Student: What chemical problem does this site pose for a binder?

Tutor: The target, a Roadblock/LAMTOR2 domain-containing protein from Luteipulveratus, offers a strand with backbone groups free to hydrogen bond, beside a helix that mixes greasy and charged side chains. Our nanobody has to cover the greasy parts without stranding the polar ones. All structures and binding outcomes here are computed, not measured.

Student: The target sequence is: MTTHERPERWAAESLARPDRATALLDDLLTDADRERGSITLLLCDRDGLLLEPLALSLGDDDRSAEADSMLARLTGVFEAARASSLVMAVVRPGYSAVTDADRRWHQAVIDLTSSGPVRLLGTYVVTRSDVVRLPDPLPCSA

The starting nanobody is: QVQLQESGGGLVQAGGSLRLSCAASGSVSSDDQMGWYRQAPGKQREFVAISDPNFLLYAGSVKGRFTISRDNAKNTVYLQMNSLEPEDTAVYYCNVQKDGRQYWGQGTQVTVSA

Predicted structure:
């Protein structure tokens, strides 16, 4: 199976940089998105450049208890997009203070990406007023 | 042992709507993912939408305009495409993911004229 990567024409910057990911998420996600709530996944190449944003639609209920199983079922999509890295955003109403649900989503994506081929660039919470990056997991020694 | 039959493609003017259907036969269950990908001439096949028992997933380019839905009794997935744009012109492929394998239909052509 042949994989063909093309560099972006513009001098795009890696979404591993928090200022760039924050700016992109702030621009991409409307007030309506933030009121409705969702999980946004920014699929990126090995250089952290955006390939495709995805929107995971969960309805009105808190689904963070199922985060591990839901994210695990997306690996086929990551493969088809040839993603090498990703940014996850928990998009929700309310205040920017980190909630237990936010932490469950964050842990789930850390678990998914800790041993697989797709690298986590960062996890963000996006509310009406803020984009907040969650702390990096403790590094495994290289 | 999964066969997929798409229908509903056609020619439509920009701003119009189409509804695609994909009937699955064989060993498909309500736990399997069903969805849609598309391929425009000269481009790579790209993700459009997936219906999972627990969630829906959309490509950013179609969010808000396209709606995926599923009738488990008929093992059929639908893609309601509204506010169509010329950039939506592509062959649309039904996809089922079952037991780590992906199954594909033959595709249905959607053409959106300016």
């Amino acid at each position: 199976m042949t994989t063909h990567e093309r560099p972006e024409r513009w001098a795009a910057e890696s979404l591993a940089r928090p200022d760039r990911a924050t700016a992109l998420l702030d621009d991409l996600l409307t007030d309506a998105d933030r009121e409705r709530g969702s999980i946004t996944l920014l699929l990126c190449d090995r250089d952290g450049l955006l390939l495709e944003p995805l929107a995971l639609s969960l309805g009105d209920d808190d689904r963070s208890a199922e985060a591990d199983s839901m994210l695990a079922r997306l690996t086929g999509v990551f493969e088809a997009a040839r993603a090498s890295s990703l940014v996850m955003a928990v998009v929700r109403p309310g205040y920017s203070a980190v909630t237990d649900a936010d932490r469950r989503w964050h842990q789930a994506v850390i678990d998914l990406t800790s041993s697989g081929p797709v690298r986590l660039l960062g996890t963000y919470v996006v509310t009406r007023s803020d984009v907040v990056r969650l702390p990096d997991p403790l590094p495994c020694s290289a | 042992q999964v066969q997929l039959q798409e229908s509903g493609g056609g020619l439509v003017q920009a701003g119009g709507s189409l509804r695609l259907s994909c009937a699955a036969s064989g060993s498909v269950s309500s736990d399997d993912q069903m969805g849609w990908y598309r391929q425009a001439p000269g481009k790579q096949r790209e993700f459009v939408a997936i219906s999972d028992p627990n969630f829906l997933l959309y490509a950013g380019s179609v969010k808000g305009r396209f709606t995926i839905s599923r009738d488990n009794a008929k093992n059929t997935v639908y893609l309601q495409m509204n506010s169509l744009e010329p950039e939506d012109t592509a062959v649309y492929y039904c996809n089922v993911q079952k037991d780590g394998r992906q199954y594909w239909g033959q595709g249905t052509q959607v053409t959106v004229s300016a």

Numbering runs sequentially along each chain, not by an antibody scheme. How do they meet?

Tutor: Binder L56, Y58 and G60 pair backbones with target S57, A55 and P53. Binder F47, F55 and L57 cover hydrophobic residues of the strand and helix, while binder D52 and K63 form salt bridges with target R73 and D33.

Student: Round one puts Q33->E in the binder's CDR1, and F55->Y and L56->N in CDR2. Are they worth keeping?

Tutor: No, predicted binding declines sharply. Binder E33 trades a hydrogen bond to target R73's backbone for a salt bridge, Y55 loses contact with that arginine, and N56 keeps the strand pairing. Burying Y55's hydroxyl may be costly, but no substitution is isolated.

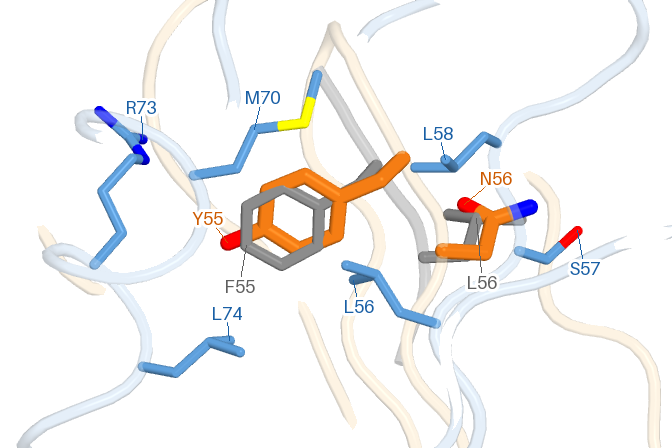
F55->Y and L56->N near target L56, S57, M70 and L74, with old side chains gray, new ones orange and target residues blue. Each close-up shows one of several predicted models, with close polar atoms joined by dashes; the text counts only contacts that most of the models share.

Student: What would you anticipate from F55->I alone?

Tutor: A predicted decline. Binder F55 lies against target L56, M70, R73 and L74, whereas isoleucine reaches only L56 and M70. The smaller, branched side chain apparently cannot span the patch.

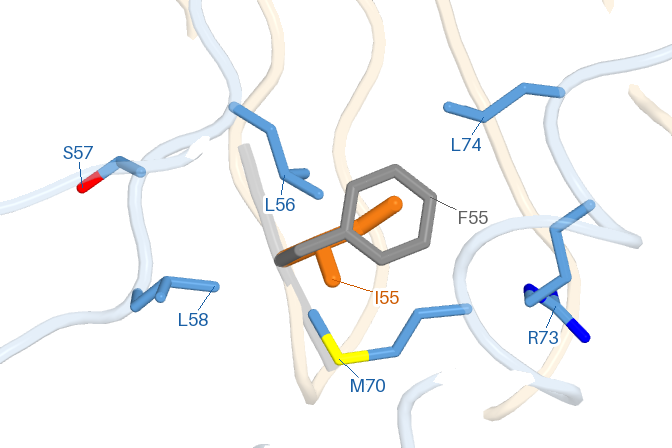
F55->I near target L56, M70, R73 and L74.

Student: Does Q33->Y with F55->L and, in CDR2, A59->W at least match the running best?

Tutor: No, it is predicted to fall far short. The variant cannot be placed reliably on the target, so contacts cannot explain why.

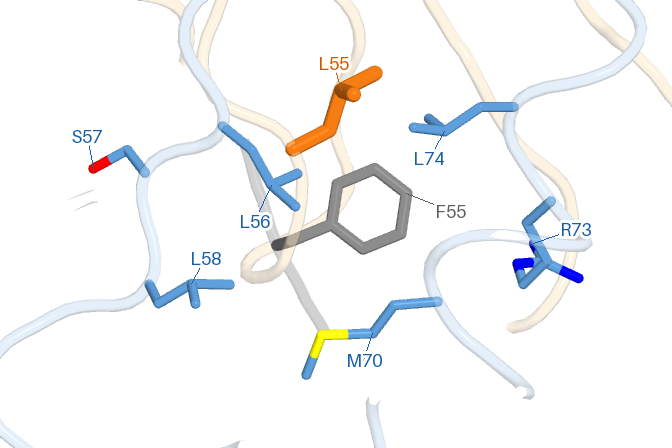
F55->L laid onto the earlier design's pose, near target L56, M70 and L74.

Student: Is Q33->Y by itself a downgrade?

Tutor: No, it is computed as a lateral move. The hydrogen bond to target R73's backbone disappears and tyrosine only grazes that residue, so the bond seems dispensable. The start remains the running best.

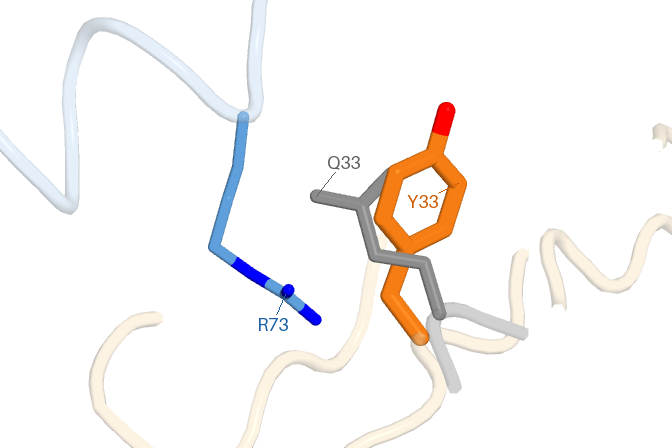
Q33->Y beside target R73.

Student: Does Q102->T, in CDR3, lose or gain affinity?

Tutor: It gains predicted affinity and becomes the running best. Binder Q102 skims target G76, while threonine has no lasting contact. Elsewhere, binder L57 now meets target L74, so the benefit may be indirect.

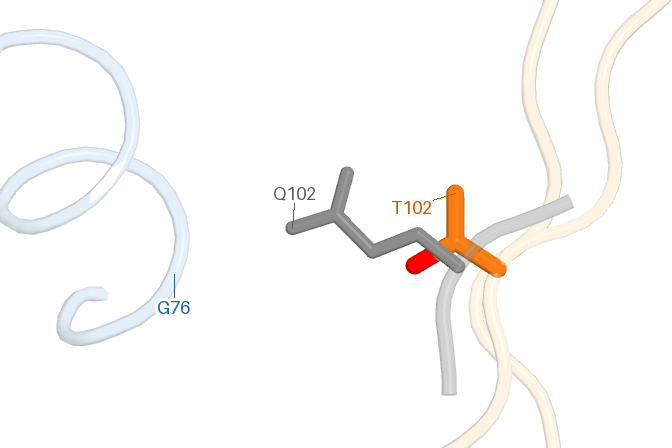
Q102->T near target G76.

Student: Which way do P53->Q, N54->M, L56->R and Y58->K, all in CDR2, push binding?

Tutor: Steeply downward, in the prediction. Binder M54 gives up a side-chain hydrogen bond to target R63 but rests against E66, S69 and M70. Strand pairing survives, though binder K63 leaves target A55. Losing proline's rigidity or tyrosine's ring might matter, but the contacts don't settle it.

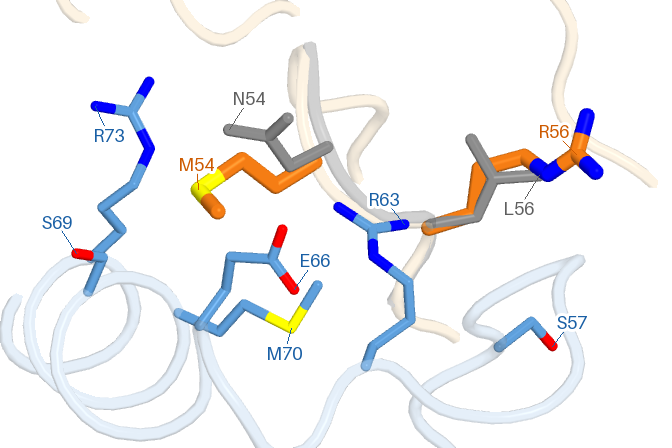
N54->M and L56->R near target S57, R63, E66 and M70.

Student: Would S29->T in CDR1, N54->G, and R101->V and T102->H in CDR3 be worth adopting?

Tutor: No, modelled binding drops heavily. Binder G54 loses the hydrogen bonds to target R63, and binder D31, F55 and L57 each lose a helix contact, despite gains elsewhere. Binder positions 29 and 101 stay off the target, and H102 only brushes it. Glycine may loosen CDR2.

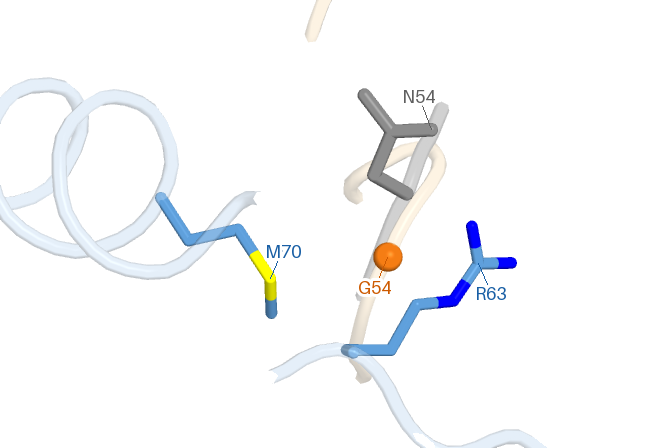
N54->G near target R63 and M70.

Student: What do you expect from Q33->M, N54->R, L56->Y and, in CDR3, Q97->L?

Tutor: A predicted improvement, and all four carry forward. Binder R54 exchanges hydrogen bonds to target R63 for a salt bridge with E66, a hydrogen bond to S69 and packing against R63 and M70, plausibly offsetting its closeness to positive R73. Binder M33 leans on target R73, Y56 keeps the strand pairing, and L97 makes no stable contact. The credit cannot be divided.

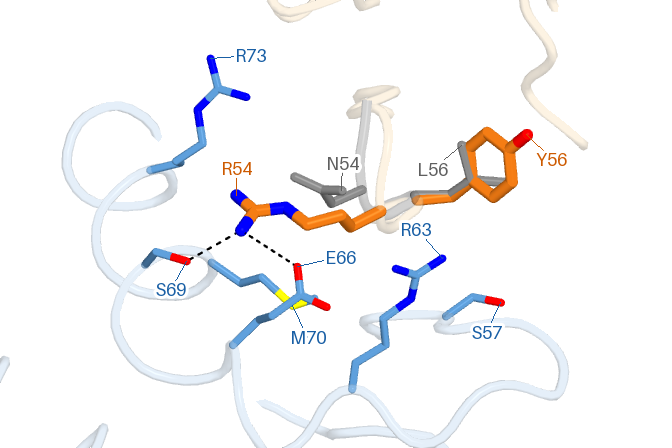
N54->R and L56->Y near target S57, R63, E66 and S69.

Student: I need something as good as that running best. Do R54->A, Y58->D and A59->G clear the bar?

Tutor: No, predicted binding falls far below it. Binder A54 retains only a backbone hydrogen bond to target R63 in place of arginine's network. Binder D58 still pairs with target A55, but binder K63 no longer rests there.

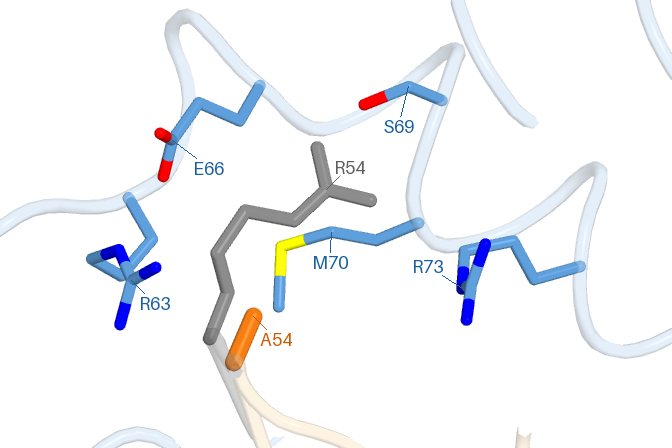
R54->A near target R63, E66, S69 and M70.

Student: Should D99->E, in CDR3, count as a downgrade?

Tutor: No, predicted binding is essentially level. Neither acid holds a contact with the target, and the substitution is not kept.

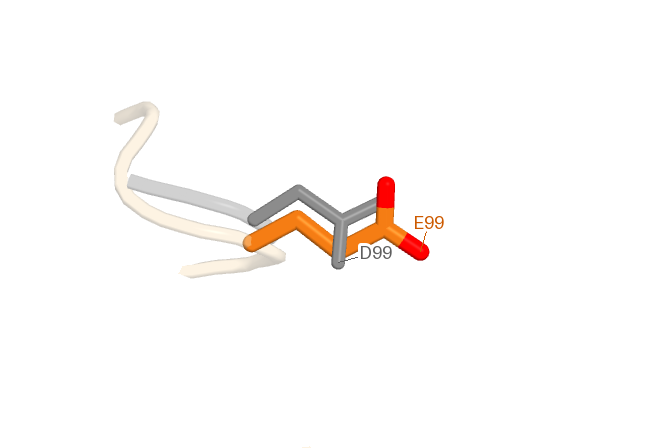
D99->E, with no target residue close enough to draw.

Student: Is affinity lost or gained when D99->E comes with T102->H and, in CDR1, D31->N?

Tutor: Gained, by prediction, giving a new running best. Binder N31 keeps the backbone hydrogen bond to target R73. Binder H102 now bonds to target G76's backbone, binder L97 settles against G76, and binder Y37 regains target A80. Histidine also appears in round seven's poor variant, so any benefit may depend on its company.

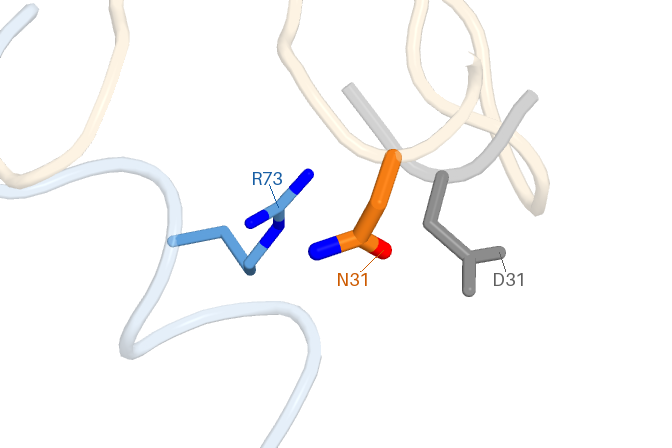
D31->N beside target R73.

Student: Where do D32->N in CDR1, F55->M, Y58->N and L97->I send binding?

Tutor: Far downward, as modelled. Binder M55 keeps phenylalanine's partners and adds target R73, and N58 keeps the strand pairing. However, binder N32 and I97 have no firm contact, and R54 loses target E66 and M70. The substitutions may disturb their neighbours.

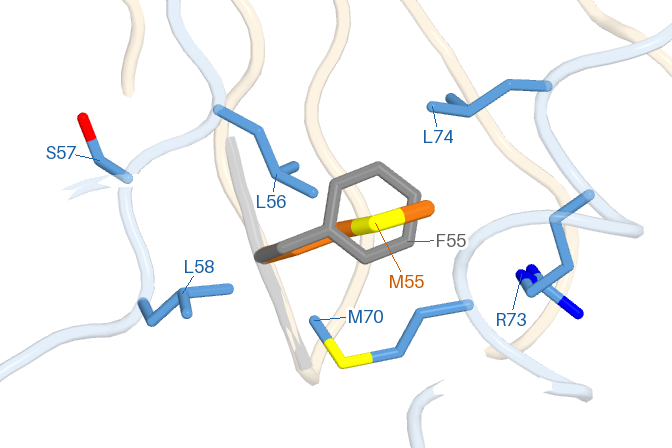
F55->M near target L56, M70, R73 and L74.

Student: Is L97->I worth keeping on its own?

Tutor: No, predicted binding declines. Leucine sits against target G76, whereas isoleucine merely grazes V77. Glycine leaves the helix surface open, and leucine's more distant branch probably reaches it better.

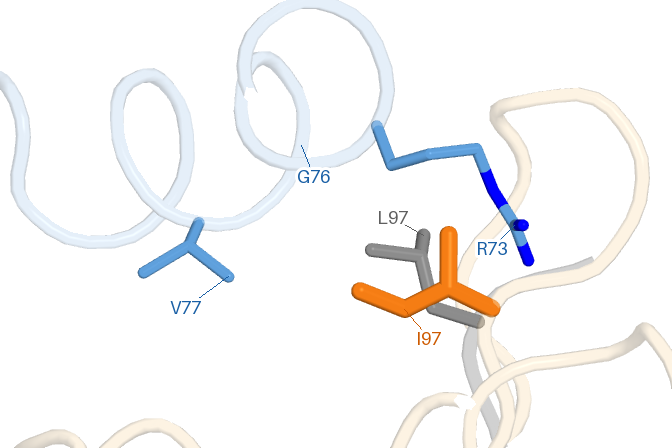
L97->I near target R73, G76 and V77.

Student: What would you anticipate from D32->R, M33->E, R54->T and Y58->Q?

Tutor: A large predicted decline. Binder E33 forms a salt bridge with target R73, but R32 brings a like charge near it and N31 loses its bond to it. Binder Q58 keeps the strand pairing, while T54 seems too short to replace arginine's contacts.

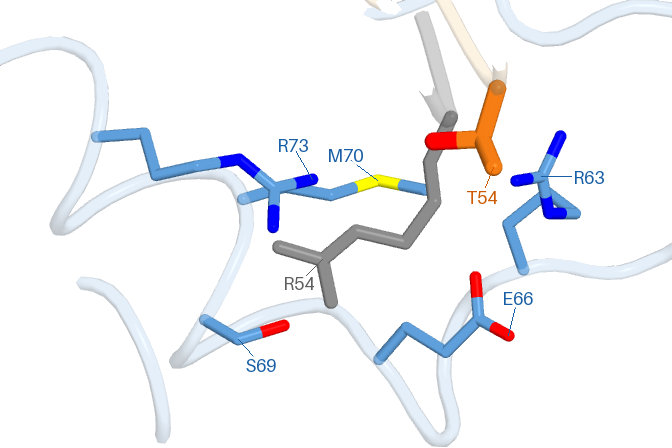
R54->T near target R63, E66, M70 and R73.

Student: Does Y56->W measure up to the running best?

Tutor: Yes, it matches it in predicted binding, without replacing it. Tryptophan keeps the backbone bond with target S57 and adds packing there, to no evident benefit.

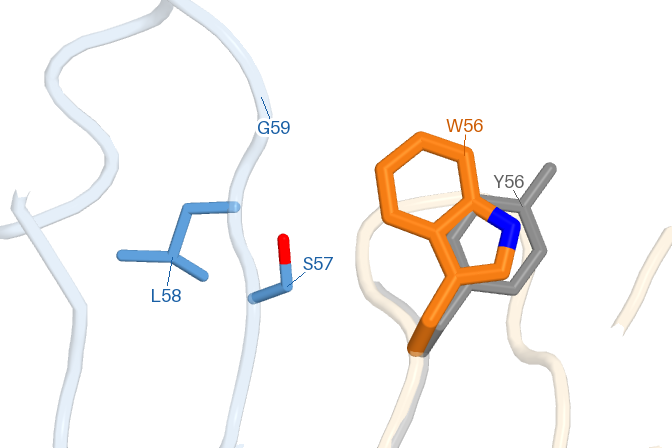
Y56->W near target S57, L58 and G59.

Student: Is Y56->F a step down?

Tutor: No, it is a predicted sideways step, and tyrosine stays. The backbone bond with target S57 persists, so the hydroxyl appears unnecessary.

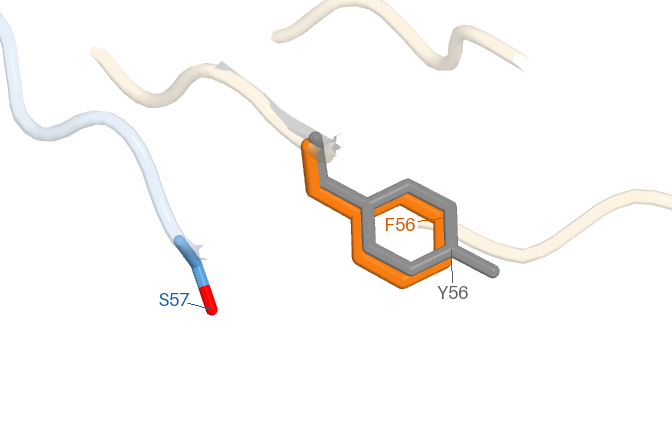
Y56->F beside target S57.

Student: Which design is best overall?

Tutor: Round eleven's, predicted to bind far better than the start, with a confidently modelled interface. It carries D31->N, Q33->M, N54->R, L56->Y, Q97->L, D99->E and Q102->H.

Its sequence is: QVQLQESGGGLVQAGGSLRLSCAASGSVSSNDMMGWYRQAPGKQREFVAISDPRFYLYAGSVKGRFTISRDNAKNTVYLQMNSLEPEDTAVYYCNVLKEGRHYWGQGTQVTVSA

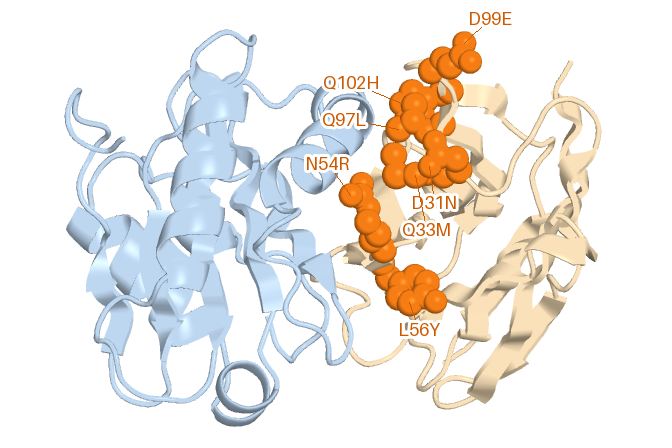
The final complex, with the target pale blue, the binder pale orange and side chains that differ from the start as orange spheres.

Student: So what does this target want from a binder?

Tutor: The predictions favor backbone pairing from binder positions 56, 58 and 60 to the target strand, beside hydrophobic cover from F47, F55 and L57, with D52 and K63 supplying salt bridges. Single substitutions support phenylalanine at binder 55 and leucine at 97 over isoleucine, while 56 accepts tyrosine, tryptophan or phenylalanine. Grouped substitutions suggest, less firmly, arginine at 54 to reach target E66 and S69, methionine at 33 against target R73, and histidine at 102 by target G76.

They disfavor the combinations that shorten binder 54, replace F55, or swap Y58 for a nonaromatic polar residue, even with its backbone bond intact. Both variants with glutamate at binder 33 also fare badly, so an extra salt bridge to target R73 is not enough reason to expect tighter binding.